An aspartate on a β-strand of toluene-4-monooxygenase system protein D sits where two loops of a nanobody meet, each offering it an arginine. The site runs along that strand and across a neighboring helix.

Target sequence: MTAAQTPATDQEKLVGPVVRGFDPSIVDAVIEAAYADNPDADIVIDDHAGYVRIHAPRFLRITRASLETAAGQEFPLHSLEPALVGFAGRIRYLGDDELHFYLDREE

Starting nanobody: EVQLVESGGGVVQPGGSLRLSCAASGFTRPPLAMYWYRQAAGIERELIASIIIPRPPAYVDSVKGRFTISRDNSENTMYLQMNSLRAEDTGLYYCARGNTFRRNRPFISPSEVDYWGQGTLVTVSS

Modelled complex:
């Protein structure tokens, strides 16, 4: 238990939401929004029983516009909250328009 | 118990068509990402197609335009429609699932696959 993880570079520090996996429509919308809102990011998806991690190195942006396009319906950002089981990094809402995940060191 | 079972392989003439199936069972929810690999004699397994929800399917150049991957989540089954078959398409075809994938790595290596099917043989001969 004391063995340290082989050091990953700081570029491998992932941030982003952990979404309940039993609602595929929400999972699909968040994935599609992550791709659309972060076109240059190396999005990493971990598909586990019960949850899906949708992460990017250092910074991930999810917009209401992209969620609504993906879902085909109105999708205020706060409607995502019941589906979030957690997140990596820090979280910040910019009104009801954008949701950011970022590293502590970027303060 | 998680299982992937391929079917639909057989012998076909060049220019012919086959449809492969991969039945998935034992998963707690439909996998987000599934893959087709093939292996010709004497070479390593080659990723040929992927289907990752909600992204459109992806293909390697050698099969693009001839092969179509699809899935039916209500039957928990993935398909590979193979048209315009060639002798070099001969090989053992595997379906595969991995639980982690990255945008900038559109293909996962065989070591990143967590479940393999048994394979179904496709022989293209005149």
């Amino acid at each position: 238990m004391t063995a340290a993880q082989t050091p990953a570079t700081d570029q491998e520090k992932l941030v982003g939401p952990v979404v309940r996996g039993f609602d595929p429509s929400i999972v699909d919308a968040v994935i599609e929004a992550a791709y659309a809102d972060n076109p240059d990011a190396d999005i990493v998806i971990d598909d586990h029983a019960g949850y899906v991690r949708i992460h990017a190195p250092r910074f991930l942006r999810i917009t209401r516009a992209s969620l609504e396009t993906a879902a085909g319906q109105e999708f205020p950002l706060h409607s995502l909250e019941p589906a979030l089981v957690g997140f990596a990094g820090r979280i910040r809402y910019l009104g009801d328009d954008e949701l950011h995940f970022y590293l502590d060191r970027e303060e | 118990e998680v299982q992937l079972v391929e079917s639909g392989g057989g012998v076909v003439q060049p220019g012919g068509s086959l449809r492969l199936s991969c039945a998935a069972s034992g998963f707690t929810r439909p996998p987000l990402a599934m893959y087709w690999y093939r292996q010709a004699a004497g070479i390593e397994r080659e990723l040929i197609a992927s289907i990752i929800i909600p992204r459109p399917p992806a293909y390697v150049d050698s099969v693009k335009g001839r092969f179509t991957i699809s899935r039916d989540n209500s039957e928990n089954t993935m398909y590979l429609q193979m048209n315009s078959l060639r002798a070099e398409d001969t090989g053992l075809y595997y379906c595969a699932r991995g639980n982690t994938f990255r945008r900038n790595r559109p293909f996962i290596s065989p070591s990143e696959v967590d479940y393999w099917g048994q394979g179904t043989l496709v022989t293209v001969s005149s």

Every structure and every effect on binding described here is a model's prediction, not a measurement. Residues are numbered sequentially along each chain, not by an antibody scheme.

The aspartate is target Asp47, and its partners are binder Arg29 in CDR1 and Arg97 in CDR3. CDR3 also lies along the strand, forming backbone hydrogen bonds with target Ile43, Ile45 and Asp47, while CDR2 faces the helix. Each mutant is compared with the template, meaning the best design so far.

I53F/N99D is predicted to improve binding greatly. In CDR2, Ile53 only grazes target Asp28 and Ile31, whereas Phe53 packs against both and reaches Glu32. In CDR3, Asp99 keeps the backbone bond that Asn99 makes to target Asp47. The ring's broader coverage of the helix is the likelier explanation, although the changes are not tested separately. This mutant becomes the template.

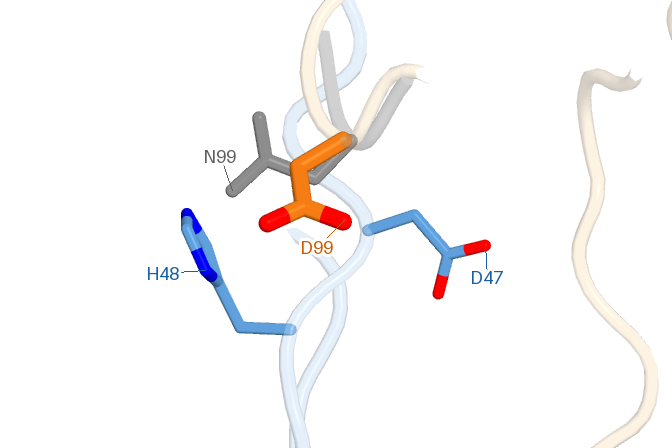
N99D beside target Asp47 and His48, with the old side chain in gray, the new one in orange and target residues in blue. Here and below, any dashes link polar atoms that lie close in one sampled model; a bond that most other predictions lack is treated as absent in the text.

F53M/R102N is strongly disfavored by the calculation. Met53 finds no stable contact with the helix, and binder Leu32 and Pro54 lose their packing against target Ile31. In CDR3, Arg102 forms salt bridges with target Glu12 and Asp42; the shorter, neutral Asn102 instead hydrogen-bonds to Tyr35, Asp42 and the Ile43 backbone. New salt bridges from binder Arg55 and Arg103 to target Glu32 apparently fail to compensate, and the template stays.

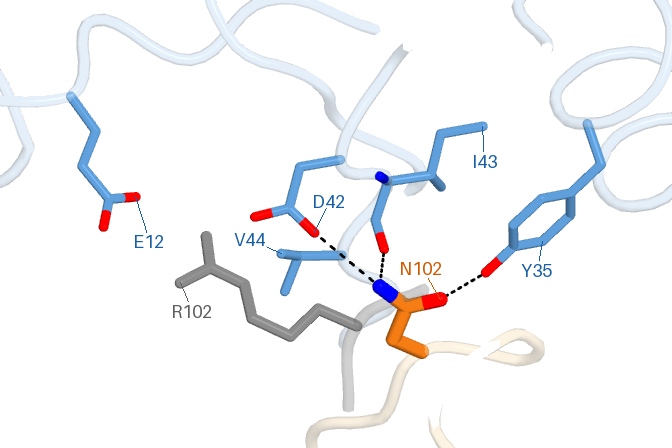
R102N with target Glu12, Tyr35, Asp42, Ile43 and Val44.

N104P is far less likely to bind, by the model. Binder Asn104 rests against target Asp42 and makes a backbone hydrogen bond to it. Proline has no amide hydrogen and restricts the backbone, so it could disturb this part of CDR3. The mutant cannot be placed reliably on the target, however, leaving that explanation tentative.

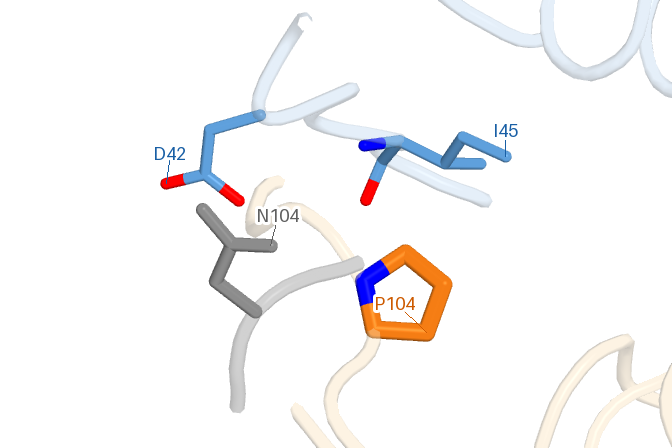
N104P, laid onto the template's pose, near target Asp42 and Ile45.

With R55A/D99L/T100R, predicted binding is improved. Leu99 retains the backbone bond to target Asp47 and adds packing against Asp47 and His48. Arg100 replaces threonine's hydrogen bond to target Asp46 with a salt bridge and also lies against Val44. In CDR2, Ala55 gives up arginine's contact with target Tyr35. Removing a negative charge and adding a positive one plausibly suits this acidic strand, but no single change can be credited. All three enter the template.

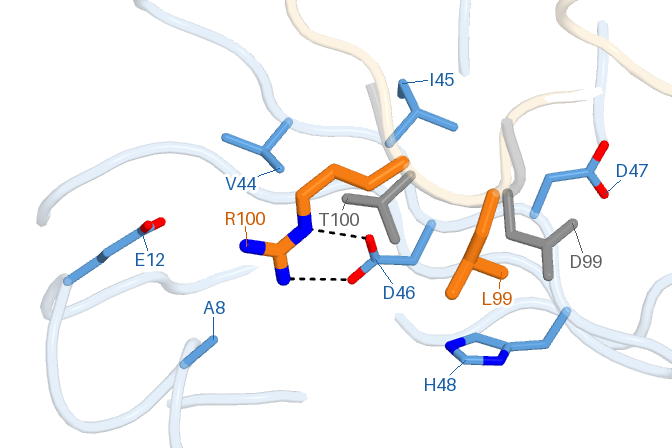
D99L and T100R along target Val44, Ile45, Asp46, Asp47 and His48.

P31Q/P54D is predicted to impair binding. Binder Pro31 has only a glancing contact with target Asp47, but Pro54 sits against Ile31, Glu32 and Tyr35 of the target helix. Neither replacement holds a contact, and binder Leu32 and Arg97 each lose a hydrogen bond to target Asp47. Asp54 may be a poor match because it puts negative charge near target Glu32 where a compact nonpolar ring fits.

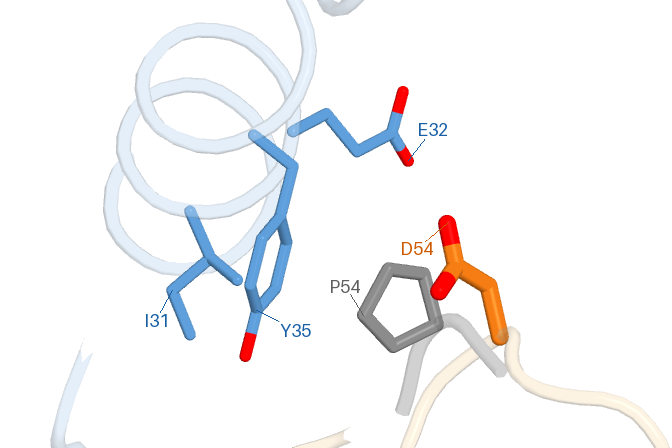
P54D opposite target Ile31, Glu32 and Tyr35.

R29H reduces predicted binding. Binder Arg29 pairs with target Asp47, touches Pro24 and hydrogen-bonds to the backbones of Gly21 and His48. His29 still hydrogen-bonds to Asp47 and packs nearby, and its CDR1 neighbors gain contacts, but the salt bridge is gone, as are several hydrogen bonds from binder Arg103. Arginine's reach and charge seem to be worth more than the new packing.

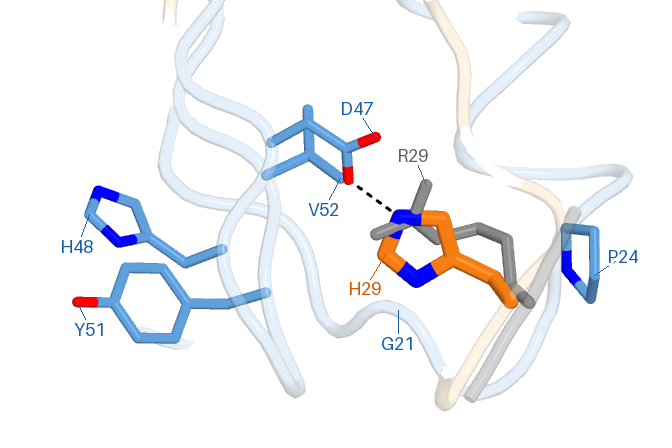
R29H among target Gly21, Pro24, Asp47, His48 and Val52.

The calculation heavily disfavors F53V/F101L. The small Val53 only brushes target Asp28 and Ile31, which phenylalanine covers. In CDR3, Leu101 keeps both the backbone bond and the packing that Phe101 has with target Ile45, while binder Arg29, Arg100 and Arg103 each lose some packing. Lost helix coverage is the most visible cost, though the smaller side chain at 101 may also contribute.

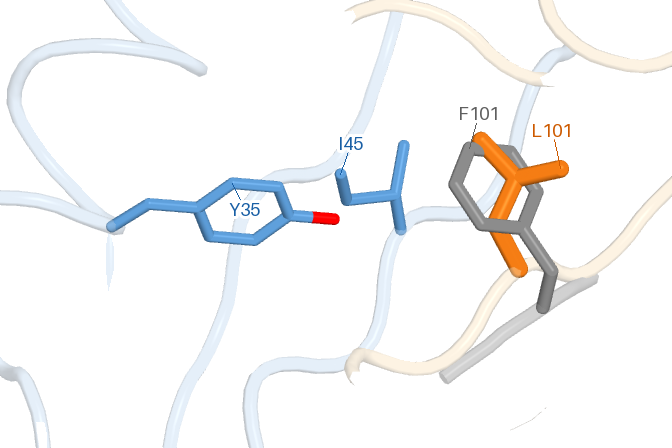
F101L with target Tyr35 and Ile45.

L32G/F53R/R103Y is also much less likely to bind, by the model. In CDR1, Gly32 loses leucine's contacts with target Ile31 and Asp47, and Arg53 leaves phenylalanine's patch to skim target Tyr35. Tyr103 holds on to target Tyr35 but lacks arginine's contacts with Asn38, Pro39 and Ile43, including the backbone pairing with Ile43. With all three loops affected, the blame cannot be divided.

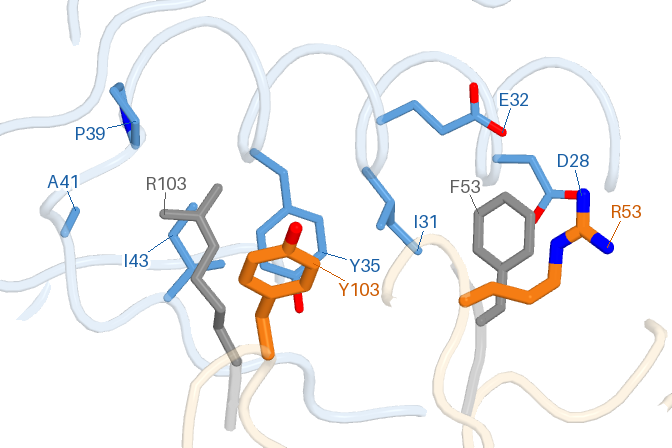
R103Y and F53R with target Asp28, Ile31, Glu32, Tyr35, Pro39 and Ile43.

For R29I/R102I, predicted binding is reduced. Ile29 touches only target Gly21, and Ile102 lies against target Asp42 and Val44. Both still reach the surface, but the arginines' salt bridges to target Asp47, Glu12 and Asp42 disappear. This suggests that nonpolar contact is a poor substitute for charge pairing at one or both positions.

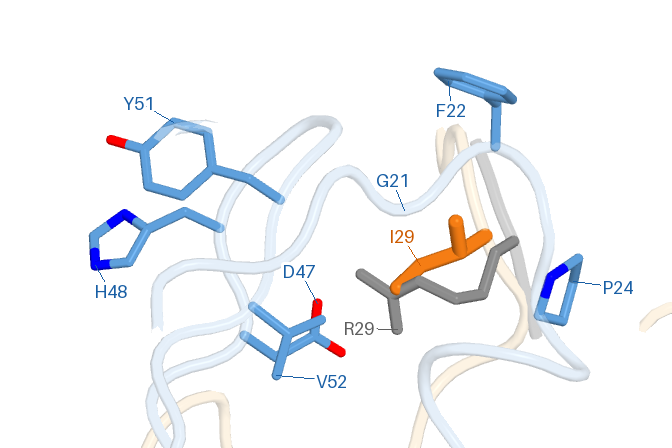
R29I near target Gly21, Pro24, Asp47 and His48.

R103I is favored by the calculation. Binder Arg103 hydrogen-bonds to the backbones of target Tyr35, Asn38 and Pro39. Ile103 gives these up, keeps the backbone pairing with target Ile43, and packs among Tyr35, Ile43 and now Ile45. A branched hydrocarbon probably suits this hydrophobic patch between helix and strand, enough to outweigh some contacts lost by binder Arg97 and Leu99. The change joins the template.

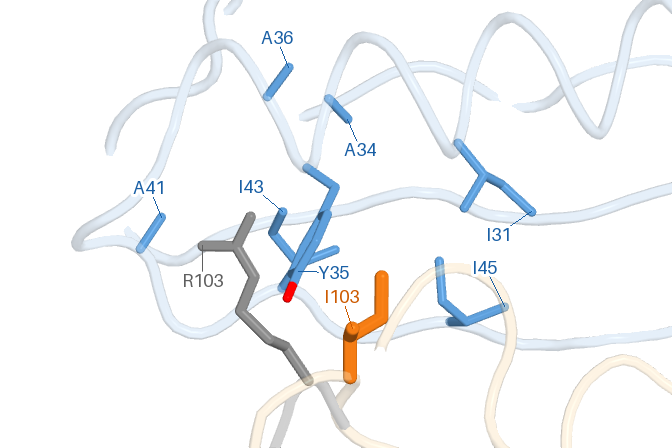
R103I among target Ile31, Tyr35, Ile43 and Ile45.

F53I/R100T, which restores two starting residues, is predicted to impair binding. Ile53 only just reaches target Ile31, and Thr100 offers target Asp46 a hydrogen bond in place of arginine's salt bridge and packing. The result agrees with the earlier gains that include Phe53 and Arg100, without separating their contributions.

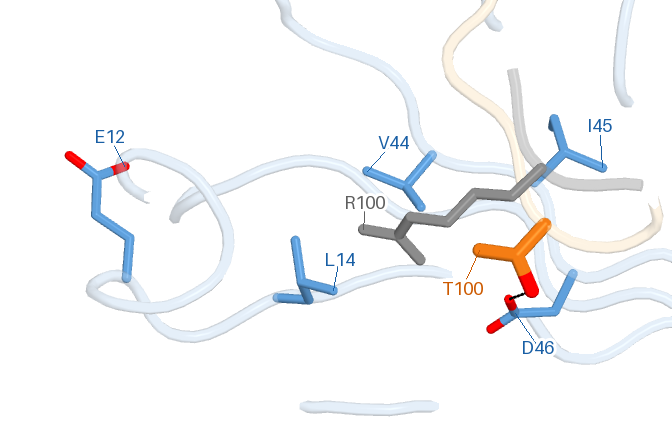
R100T beside target Val44, Ile45 and Asp46.

R29S/F53I/R100T is likewise less likely to bind than the template, by the model. Ile53 packs against target Asp28 alone, and Thr100 again has just a hydrogen bond to Asp46. Ser29 hydrogen-bonds to target Asp47 but lacks arginine's charge and its reach to Gly21 and His48. Binder Leu32 also loses its backbone bond to Asp47. How much the serine adds to the cost is unclear.

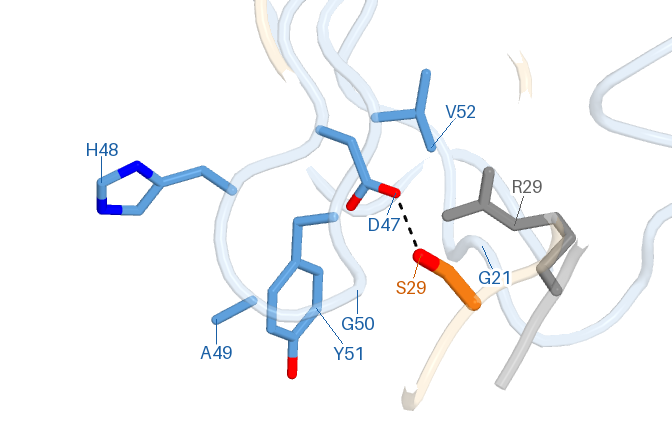
R29S with target Gly21, Asp47, His48 and Val52.

Predicted binding falls with F53N/A55L/R97N. Leu55 packs against target Ile31 and Tyr35, where alanine makes little contact. Meanwhile Asn53 loses nearly all of phenylalanine's hold on the helix, and Asn97 loses the salt bridge to target Asp47. The extra packing at binder position 55 seems insufficient to offset those losses.

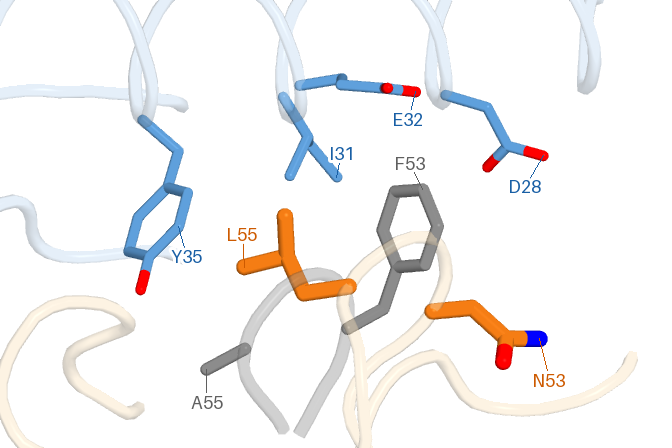
F53N and A55L facing target Asp28, Ile31, Glu32 and Tyr35.

F101M is predicted to impair binding severely. Met101 keeps the backbone bond and packing with target Ile45, and the only contact lost is the packing of binder Arg100 against target Asp46. The contacts do not explain so large an effect. A rigid, flat ring may fill the space or support CDR3 better than a flexible chain, which would also fit the earlier mutant carrying Leu101.

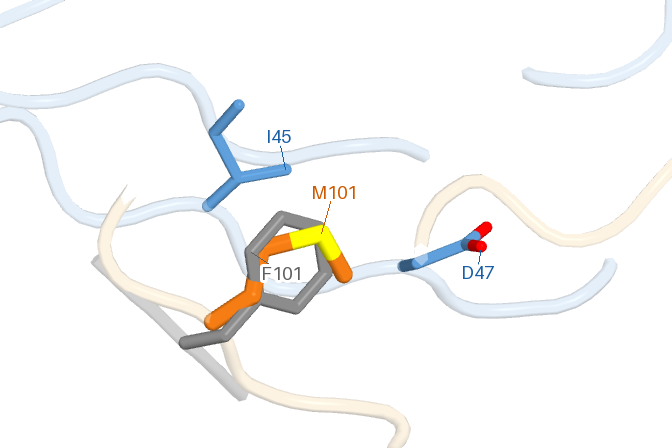
F101M next to target Ile45 and Asp47.

The calculation disfavors R97Q/I103A. Neutral Gln97 makes only a faint contact with target Asp47, where arginine forms a salt bridge. Ala103 stays against target Tyr35 but loses the packing with Ile43 and Ile45 and the backbone pairing with Ile43. A methyl group is probably too small for this patch, although either change could account for the drop.

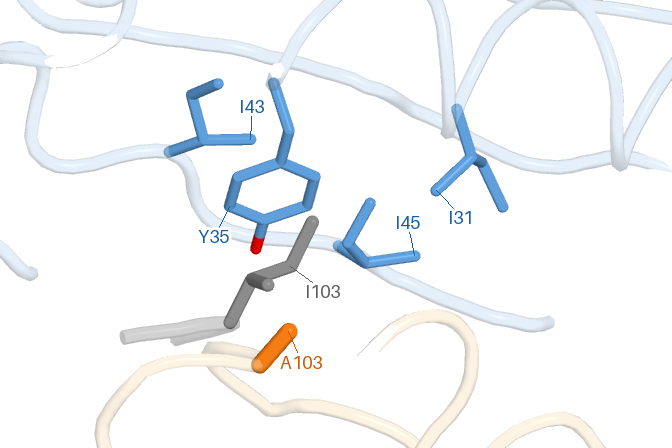
I103A with target Ile31, Tyr35, Ile43 and Ile45.

With L32I/I103E, predicted binding is sharply reduced. Binder Ile32 preserves leucine's contacts and adds target Val52. Glu103 keeps contact with target Tyr35 but loses Ile43 and Ile45, and contacts gained elsewhere with Asp47 do not rescue the mutant. A carboxylate beside a hydrophobic patch on an acidic surface is the likelier cause, though an effect of Ile32 cannot be excluded.

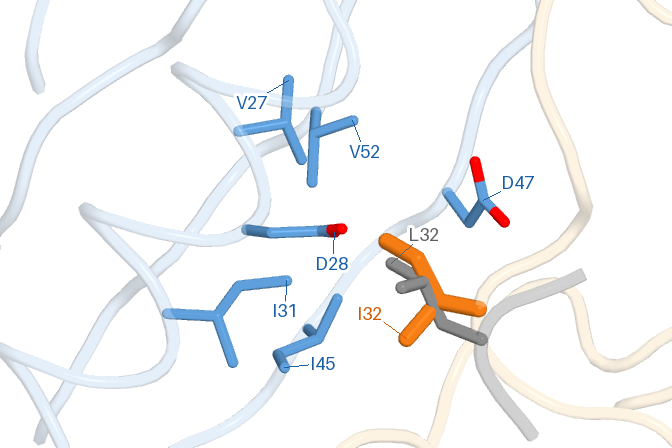
L32I near target Ile31, Asp47 and Val52.

The best design overall is the template that includes Ile103. It carries I53F/R55A/N99L/T100R/R103I relative to the start and is far more likely to bind, by the model, with a confidently predicted interface.

Final nanobody: EVQLVESGGGVVQPGGSLRLSCAASGFTRPPLAMYWYRQAAGIERELIASIIFPAPPAYVDSVKGRFTISRDNSENTMYLQMNSLRAEDTGLYYCARGLRFRINRPFISPSEVDYWGQGTLVTVSS

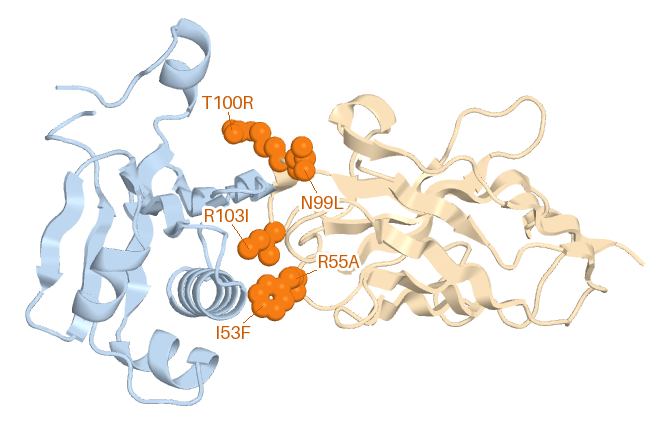
The whole final complex, with the target in pale blue, the binder in pale orange and side chains that differ from the start as orange spheres.

For this target, the predictions favor a CDR3 whose backbone at positions 99, 101 and 103 pairs with target Asp47, Ile45 and Ile43. They favor arginines facing the acids: binder positions 29 and 97 for target Asp47, 100 for Asp46, and 102 for Glu12 and Asp42. Nonpolar surface calls for well-fitted nonpolar side chains, with binder Phe101 on target Ile45, binder Ile103 among target Tyr35, Ile43 and Ile45, and binder Leu32, Phe53 and Pro54 against the helix.

Single changes support binder Arg29, Phe101 and Ile103 and argue against proline at 104; the other preferences are inferred from combined changes. By these calculations, a binder should avoid giving up the aromatic rings at 53 and 101, neutralizing the salt-bridging arginines, placing an acid at 54, or putting a charged or very small side chain at 103.